# Redesigning a minibinder against a Sulfolobaceae nucleoside phosphorylase domain-containing protein

The target was a nucleoside phosphorylase domain-containing protein from Sulfolobaceae.

Target sequence: MLVLNEKIPEKVILVEEPEIADLISRYMKVVKTIRSRGYTIHIGLYNNSPVAISSHGVGGPSLALILEELIQNGAKVILRYGTAGAIECSNVGKYLIPLGVSHHTQSSLYQRIRGDIIPSLFPDLELAFGLYKFLKERRRNVIYGSIFQSDDFYAESHITNDDAIDMETGTLFLISRLKKVRAVSLVILANCKGKDWIDYESIYSADAPLILQYMSNIDLSE

Starting binder: MSFSEDSEELLEAVARFSRLIRRGDVSEEFRQLYEQMLKNIKNGNYTDAEIIQEYLEKILKEQ

Folding the sequences together gives this model.
Amino acid sequence: MLVLNEKIPEKVILVEEPEIADLISRYMKVVKTIRSRGYTIHIGLYNNSPVAISSHGVGGPSLALILEELIQNGAKVILRYGTAGAIECSNVGKYLIPLGVSHHTQSSLYQRIRGDIIPSLFPDLELAFGLYKFLKERRRNVIYGSIFQSDDFYAESHITNDDAIDMETGTLFLISRLKKVRAVSLVILANCKGKDWIDYESIYSADAPLILQYMSNIDLSE
Amino acid sequence: MSFSEDSEELLEAVARFSRLIRRGDVSEEFRQLYEQMLKNIKNGNYTDAEIIQEYLEKILKEQ
């Protein structure tokens, strides 16, 4: 293990930055914090339910490293709570729950699959629908759609019929399916081409308790 | 037994916490967390039960 030397709760929230992990952890009863190789993991409780918050860094390879270690140490249910660029600027400020992922044929995903195979990349249906309903009931503006996973933020082709662009959701869905764990992605549509980033940190601050509440309510009994 | 030291430590903690609860020496938060610990054990979620146990031990140490 490069980062983890700890047992991990079955429910994990992944965020891009250590600073966002710290922000969300303020709503938790933290038992342990790990800071290693640029990753931050907070292990603790929300509403008496164990949960971990982990940063995943930028890009599929960075997420792949920590996600693999989280799964090997006990993670079973993964929610990525991140940011993405909106293709249509009218969607900036909304949440998107990706239901499918597009990518380049020469993407980093092909470290885990044969190059002649087009992977099916989609979330756990029950997690995605449950999250959508939970947020809608709380008057959040959430949409379903597709997302393009880019491996290079500054070299995006923009030739896509997707609703958004990020750098990690496809890697999350691929690894979780290969390892037989449940995953969902939730992204703040934080910018679009030609527009500055919105204040997404304020959205994290306002909604972190909702995301923690959603995760704490997931029943792991079989 | 190979079914592990972690399982034995969990069962010992259950016994200790049960005694504290019977004596009335713990908060309602402690009781609610203990119930969640037991639910996780019953459901086979032993890692989650150990996370709760660690927090309960922290509460006791701070008293």

All structures and binding outcomes here were predicted by computer, and none was measured in an experiment.

## Design 1: E29S, T47D, I52P

The starting binder served as the first template. Its Glu29, in helix 2, formed a salt bridge with target Lys29, while Thr47 and Ile52, in helix 3, rested against target Lys7 and Pro50, respectively. With E29S, T47D and I52P, computed binding went down sharply, and no reliable complex emerged. Proline probably distorted helix 3, although the other replacements may also have hurt.

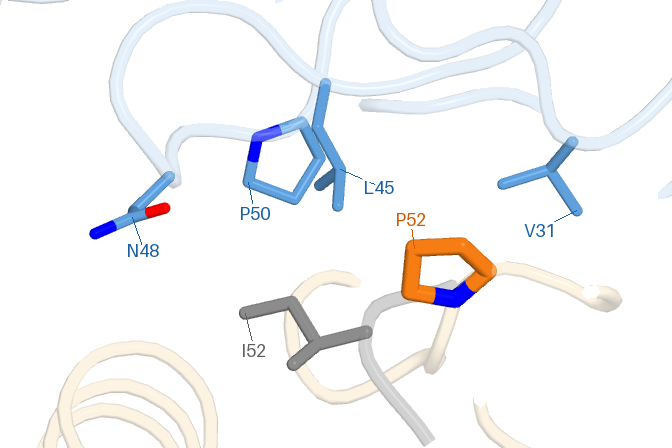
I52P overlaid on the template's pose, with the old side chain in gray, the new one in orange, and target Val31, Leu45, Asn48 and Pro50 in blue. Only one of the repeated predictions is pictured each time, with dashes for its possible hydrogen bonds; a bond that most other predictions lack is treated as absent in the text.

## Design 2: E29K, N43L, D48S

E29K reversed the charge facing target Lys29, and N43L changed a helix 2 residue touching target Ser221. D48S replaced a helix 3 aspartate that lay against target Glu10 and Pro50 and hydrogen-bonded to the Glu10 backbone. The design ranked lower, and its placement was uncertain. Repulsion between the lysines and serine's shorter reach were both plausible causes.

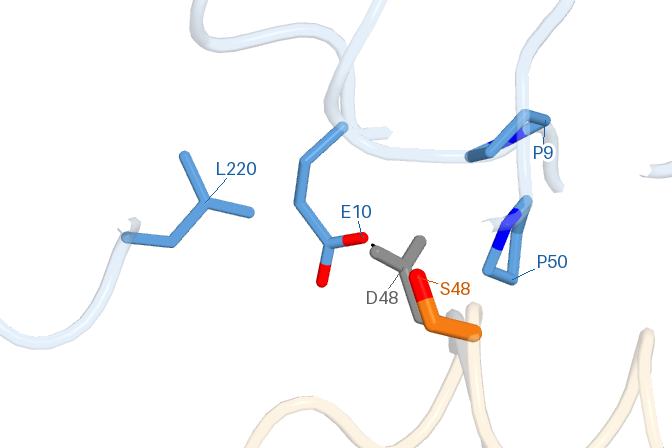
D48S beside target Pro9, Glu10, Pro50 and Leu220.

## Design 3: Q36M, E50D, E54D

Q36M altered a helix 2 residue that grazed target Asn48. In helix 3, E50D shortened a glutamate salt-bridged to target Lys7, and E54D shortened one touching target Val31. Computed binding went down. No dependable structure showed why, but aspartate favors helices less than glutamate and may have destabilized helix 3.

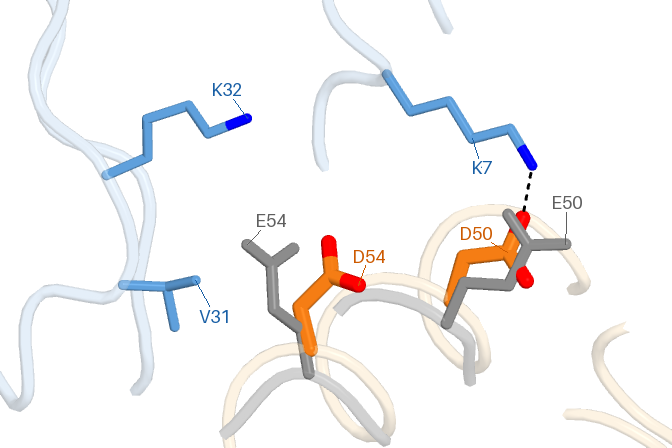
E50D and E54D with target Lys7, Val31 and Lys32.

## Design 4: N43T, D48H, I52L

These replacements changed the binder's Asn43, next to target Ser221, and its Asp48 and Ile52, which both met target Pro50. The result ranked below the template and lacked a convincing pose. Histidine may have fitted poorly where aspartate had bonded to the target's Glu10 backbone, but its effect was not isolated.

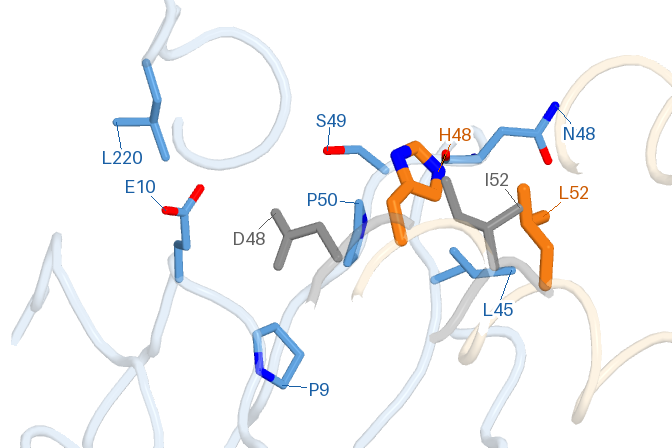
D48H and I52L near target Glu10, Leu45 and Pro50.

## Design 5: L33E, Q36T, D48V

L33E put a charge in helix 2 where leucine had contacted target Leu45 and Asn48. Q36T changed another neighbor of target Asn48, and D48V removed the group bonded to target Glu10. Computed binding fell steeply, leaving the binding mode unresolved. Placing a charge against a hydrophobic residue and a hydrophobic residue at a polar site could each have contributed.

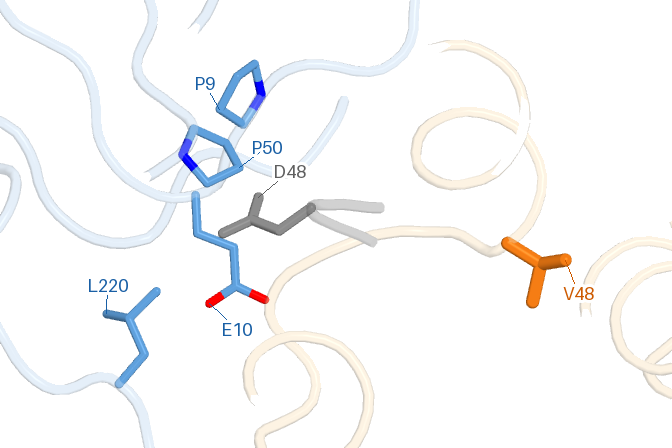
D48V laid onto the template's pose, near target Pro9, Glu10 and Pro50.

## Design 6: E12A, Q36A, D48N

E12A changed a helix 1 residue with no lasting target contact, Q36A trimmed the glutamine near target Asn48, and D48N neutralized the aspartate beside target Glu10. The ranking was essentially unchanged, so the template stayed.

Ala36 still brushed target Asn48. The binder's new Asn48 kept target Pro50 but lost Glu10, and its Asn43 left target Ser221. Position 48 apparently did not need a negative charge.

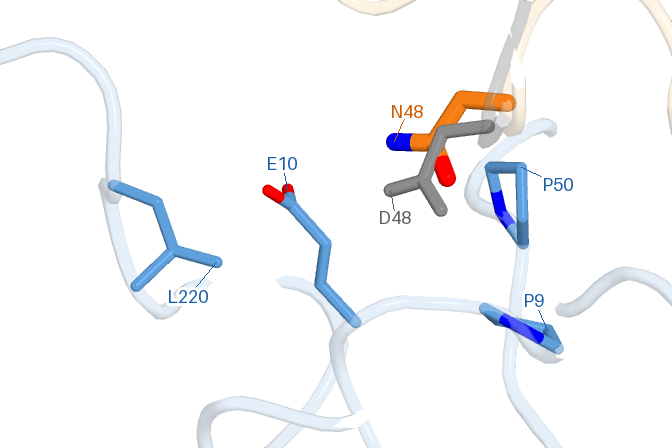
D48N among target Pro9, Glu10, Pro50 and Leu220.

## Design 7: Q36A, D48N, I51V

Q36A and D48N, beside target Asn48 and Glu10, were now combined with I51V, which shortened a helix 3 isoleucine nestled among target Pro9, Ile43 and Pro50. This design ranked far lower and could not be placed with confidence. Comparison with design 6 cast suspicion on valine, which in this setting may have left too little hydrophobic contact.

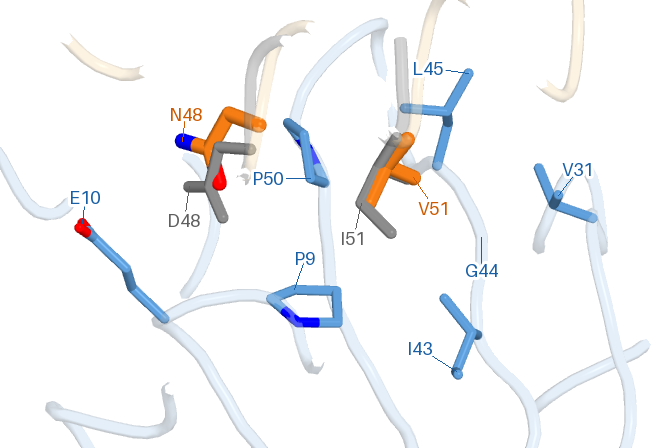
I51V and D48N with target Pro9, Glu10, Ile43 and Pro50.

## Design 8: E29H, Q32Y, Q36K

All three replacements lay in helix 2, where Glu29 paired with target Lys29, and Gln32 and Gln36 skimmed target Asn48. Computed binding went down, with no trustworthy pose. Giving up the salt bridge was one possible cause, though the added bulk and positive charge nearby could also have mattered.

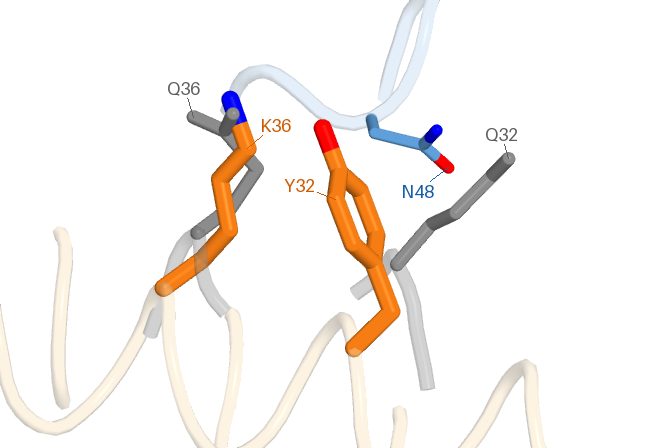
Q36K and Q32Y around target Asn48.

## Design 9: S27D, D48N, K58Q

S27D changed a loop serine with no regular target partner, D48N again altered the aspartate at target Glu10, and K58Q replaced a helix 3 lysine that just reached target Val30. The design ranked higher and became the template, carrying all three forward.

Gln58 hydrogen-bonded to the backbone of target Val31, the binder's Asn48 lay against target Pro50, and Asp27 made no stable contact. Binder Asn43 lost target Ser221, and Glu50 lost its salt bridge to target Lys7. The new backbone bond was a plausible source of the gain, but K58Q was not tested alone.

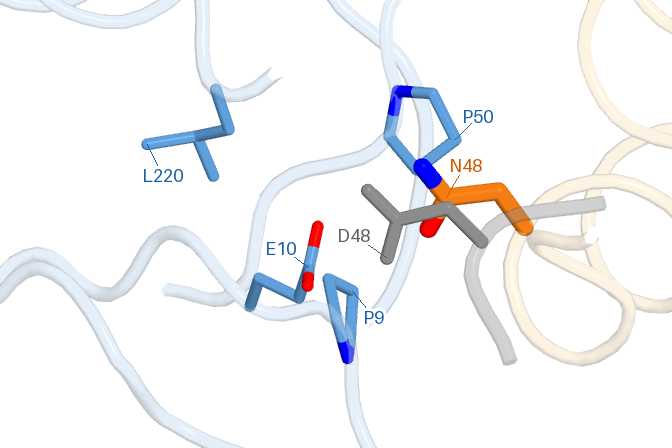
D48N facing target Pro9, Glu10, Pro50 and Leu220.

## Design 10: M1N, T47W, I51L

M1N and T47W replaced residues touching target Lys7, the terminal methionine only faintly. I51L reshaped the side chain against target Pro9, Ile43 and Pro50. Together they lowered computed binding.

Asn1 had no steady partner, and Trp47 spread over target Lys7, Ile8 and Pro9. Leu51 traded target Pro9 for Val31 and Gly44, and helix 2 gained contacts, but Ile52 lost target Pro50. The new shapes may have shifted helix 3 into a poorer fit despite the extra contacts.

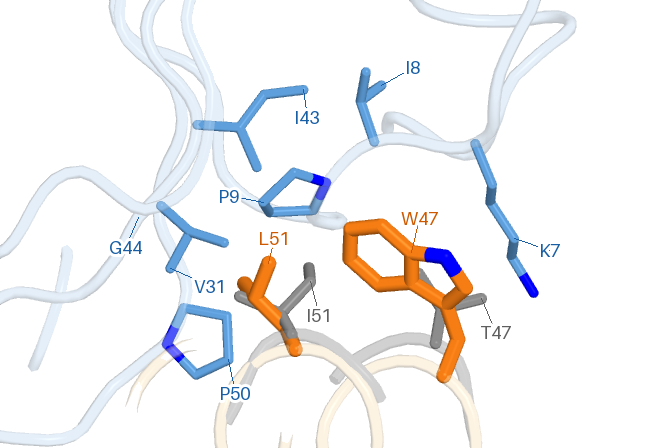
I51L and T47W against target Lys7, Pro9, Val31, Ile43 and Pro50.

## Design 11: N48I

N48I alone replaced the binder asparagine resting on target Pro50. The design ranked far below the template and had no credible pose. This site near target Glu10 seemed to suit a compact polar group much better than a branched hydrocarbon.

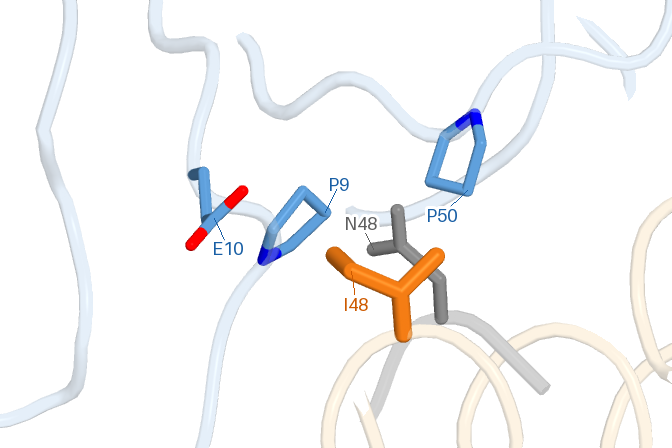
N48I beside target Pro9, Glu10 and Pro50.

## Design 12: E29R, N48G, I52Y

E29R reversed the charge paired with target Lys29, while N48G removed one side chain touching target Pro50 and I52Y enlarged another. A large drop in computed binding followed, and the interface could not be modelled reliably. Charge repulsion, glycine's flexibility in a helix and crowding by tyrosine were all candidate explanations.

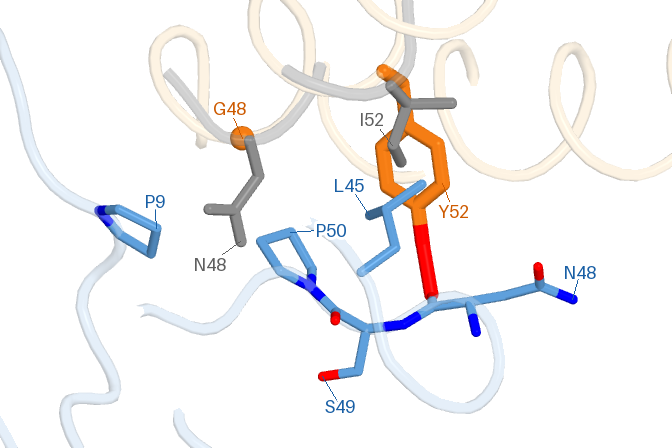
I52Y and N48G near target Pro9, Leu45 and Pro50.

## Design 13: E29D, N48I, Q58Y

E29D shortened the partner of target Lys29, N48I changed the residue on target Pro50, and Q58Y removed the amide bonded to target Val31. The combination ranked much lower, without a settled pose. N48I had caused a large loss by itself, so the other replacements could not be judged.

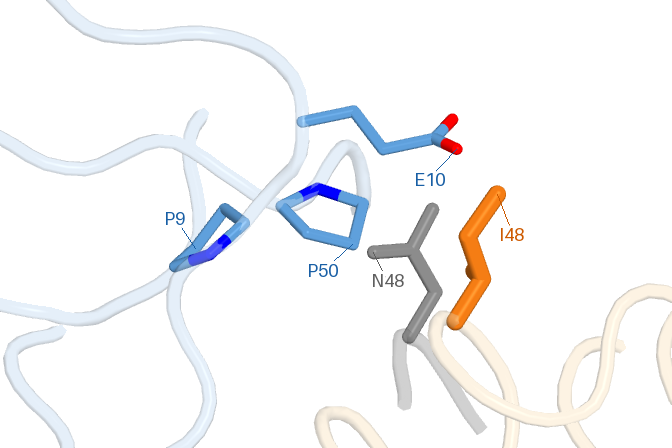
N48I with target Pro9, Glu10 and Pro50.

## Design 14: T47W, I51E, Q58L

Along helix 3, these replacements changed Thr47 at target Lys7, Ile51 among target Pro9, Ile43 and Pro50, and Gln58 at the target's Val31 backbone. Computed binding went far down, and the pose was uncertain. Burying glutamate in a hydrophobic patch was probably costly, and leucine could not reproduce glutamine's hydrogen bond.

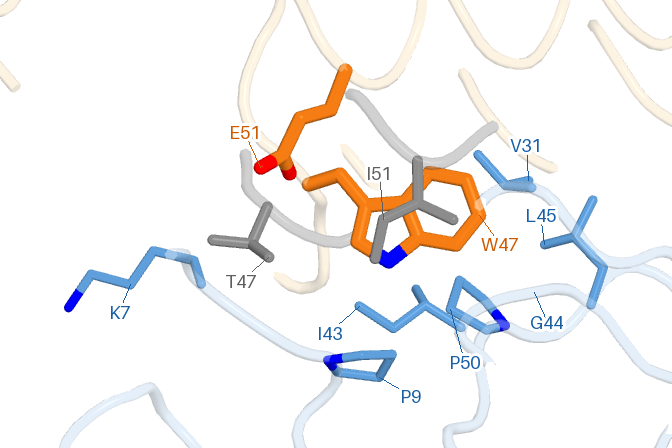
I51E and T47W superimposed on the template's pose, with target Lys7, Pro9, Ile43 and Pro50.

## Design 15: T47N

T47N exchanged the threonine lying against target Lys7 for asparagine. Computed binding went up, and this design became the template.

Asn47 kept that contact and added hydrogen bonds to the backbones of target Ile8 and Asn73. The binder's Asp6 and Glu50 also regained salt bridges with target Lys7. The gain belonged to this single replacement, probably because an amide reached backbone groups that threonine could not.

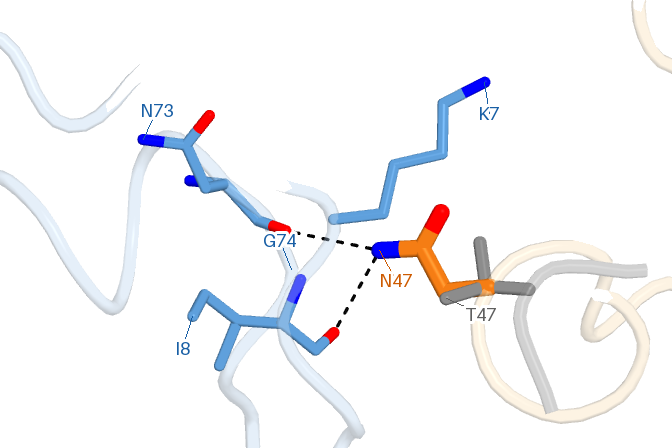
T47N with target Lys7, Ile8, Asn73 and Gly74.

## Design 16: N40Y, N45K, I51V

N40Y enlarged a helix 2 residue with no persistent target contact, N45K changed a loop residue touching target Glu10, and I51V shortened the isoleucine against target Pro9 and Ile43. The design ranked higher, and all three replacements entered the template.

Tyr40 reached target Pro50, Lys45 formed a salt bridge with target Glu10, and Val51 met target Pro9, Ile43, Gly44, Leu45 and Pro50. Binder Lys39 and Asn43 engaged target Ser221, and Asn47 settled against target Ile8. Given design 7, valine's fit seemed to depend on its surroundings, and no replacement could be credited separately.

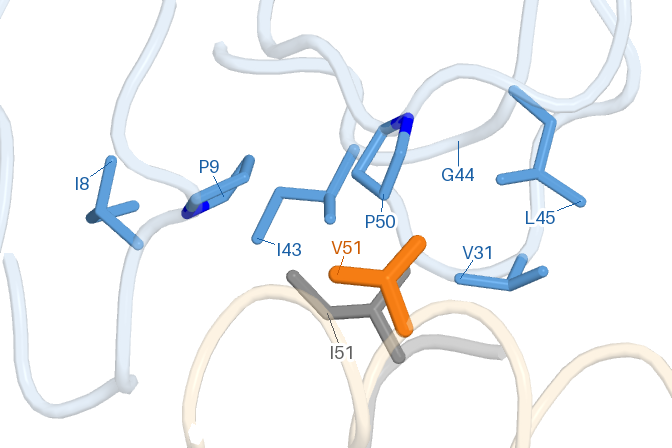
I51V among target Pro9, Ile43, Gly44, Leu45 and Pro50.

## Design 17: N48L

In this template, the binder's Asn48 touched target Glu10 and Pro50 and hydrogen-bonded to both the backbone and side chain of Glu10. Replacing it with leucine sent computed binding sharply down.

Leu48 contacted target Pro9, Glu10 and Pro50 but lacked those bonds. Binder Asp6 also lost its salt bridge with target Lys7, and Lys39 and Asn43 lost contacts with target Ser221. Hydrophobic contact apparently could not substitute for the amide's bonding.

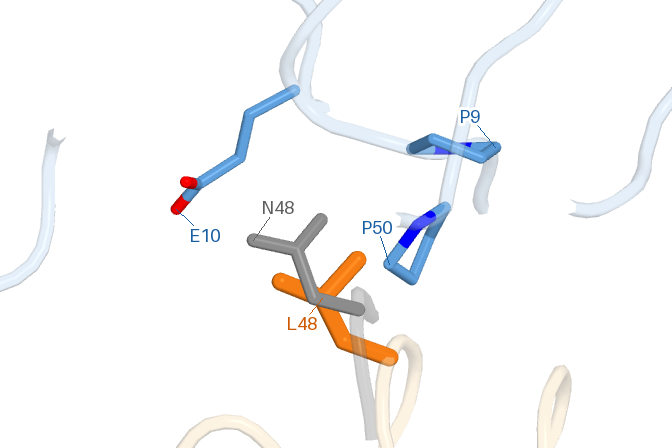
N48L next to target Pro9, Glu10 and Pro50.

## Design 18: M1S, R31E, E50L

M1S at the terminus and R31E in helix 2 changed residues without stable target contacts, while E50L removed a salt bridge to target Lys7. The design ranked about level with the template, which was kept. Ser1 and Glu31 found no steady partners, and Leu50 only grazed target Lys7. That bridge seemed dispensable, perhaps because binder Asp6 paired with the same lysine.

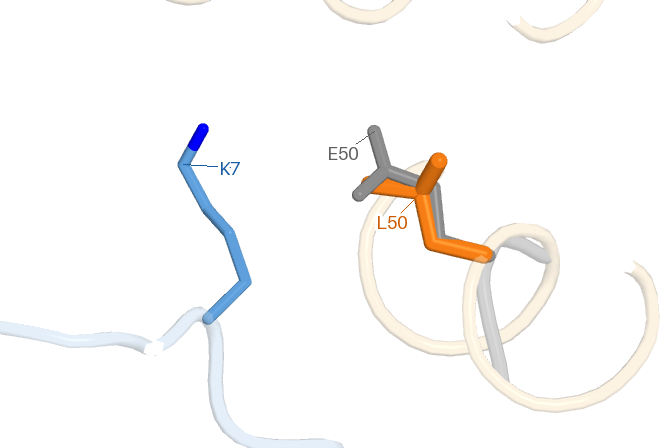
E50L beside target Lys7.

## What the target wants from a binder

Design 16 was the best overall and ranked far higher than the start. It carried S27D, N40Y, N45K, T47N, D48N, I51V and K58Q, and its interface was predicted with confidence.

Final binder: MSFSEDSEELLEAVARFSRLIRRGDVDEEFRQLYEQMLKYIKNGKYNNAEVIQEYLEQILKEQ

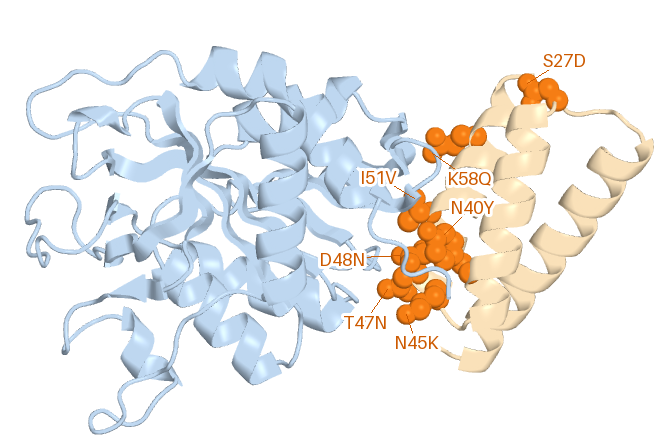
The final complex, with the target in pale blue, the binder in pale orange and the side chains that differ from the start as orange spheres.

The predictions favored an interface carried by helix 3. At its center was a β-branched hydrophobic residue at position 51, isoleucine or valine depending on context, against target Pro9, Ile43 and Pro50. Binder Tyr40 and Ile52 also covered target Pro50, and Tyr55 lay against target Lys29, Val31 and Leu45.

Around this center, they favored amides bonded to the target's backbone: Asn47 to Ile8 and Asn73, Asn48 to Glu10, and Gln58 to Val31. Single replacements supported the two asparagines most directly. Binder Asp6, Glu29 and Lys45 supplied opposite charges to target Lys7, Lys29 and Glu10, respectively, though their separate contributions remained unknown.

The predictions argued most clearly against isoleucine or leucine at binder position 48. On the weaker evidence of combined replacements, they also discouraged proline or glycine in helix 3, glutamate at positions 33 or 51, tryptophan at position 47, and replacing Glu29.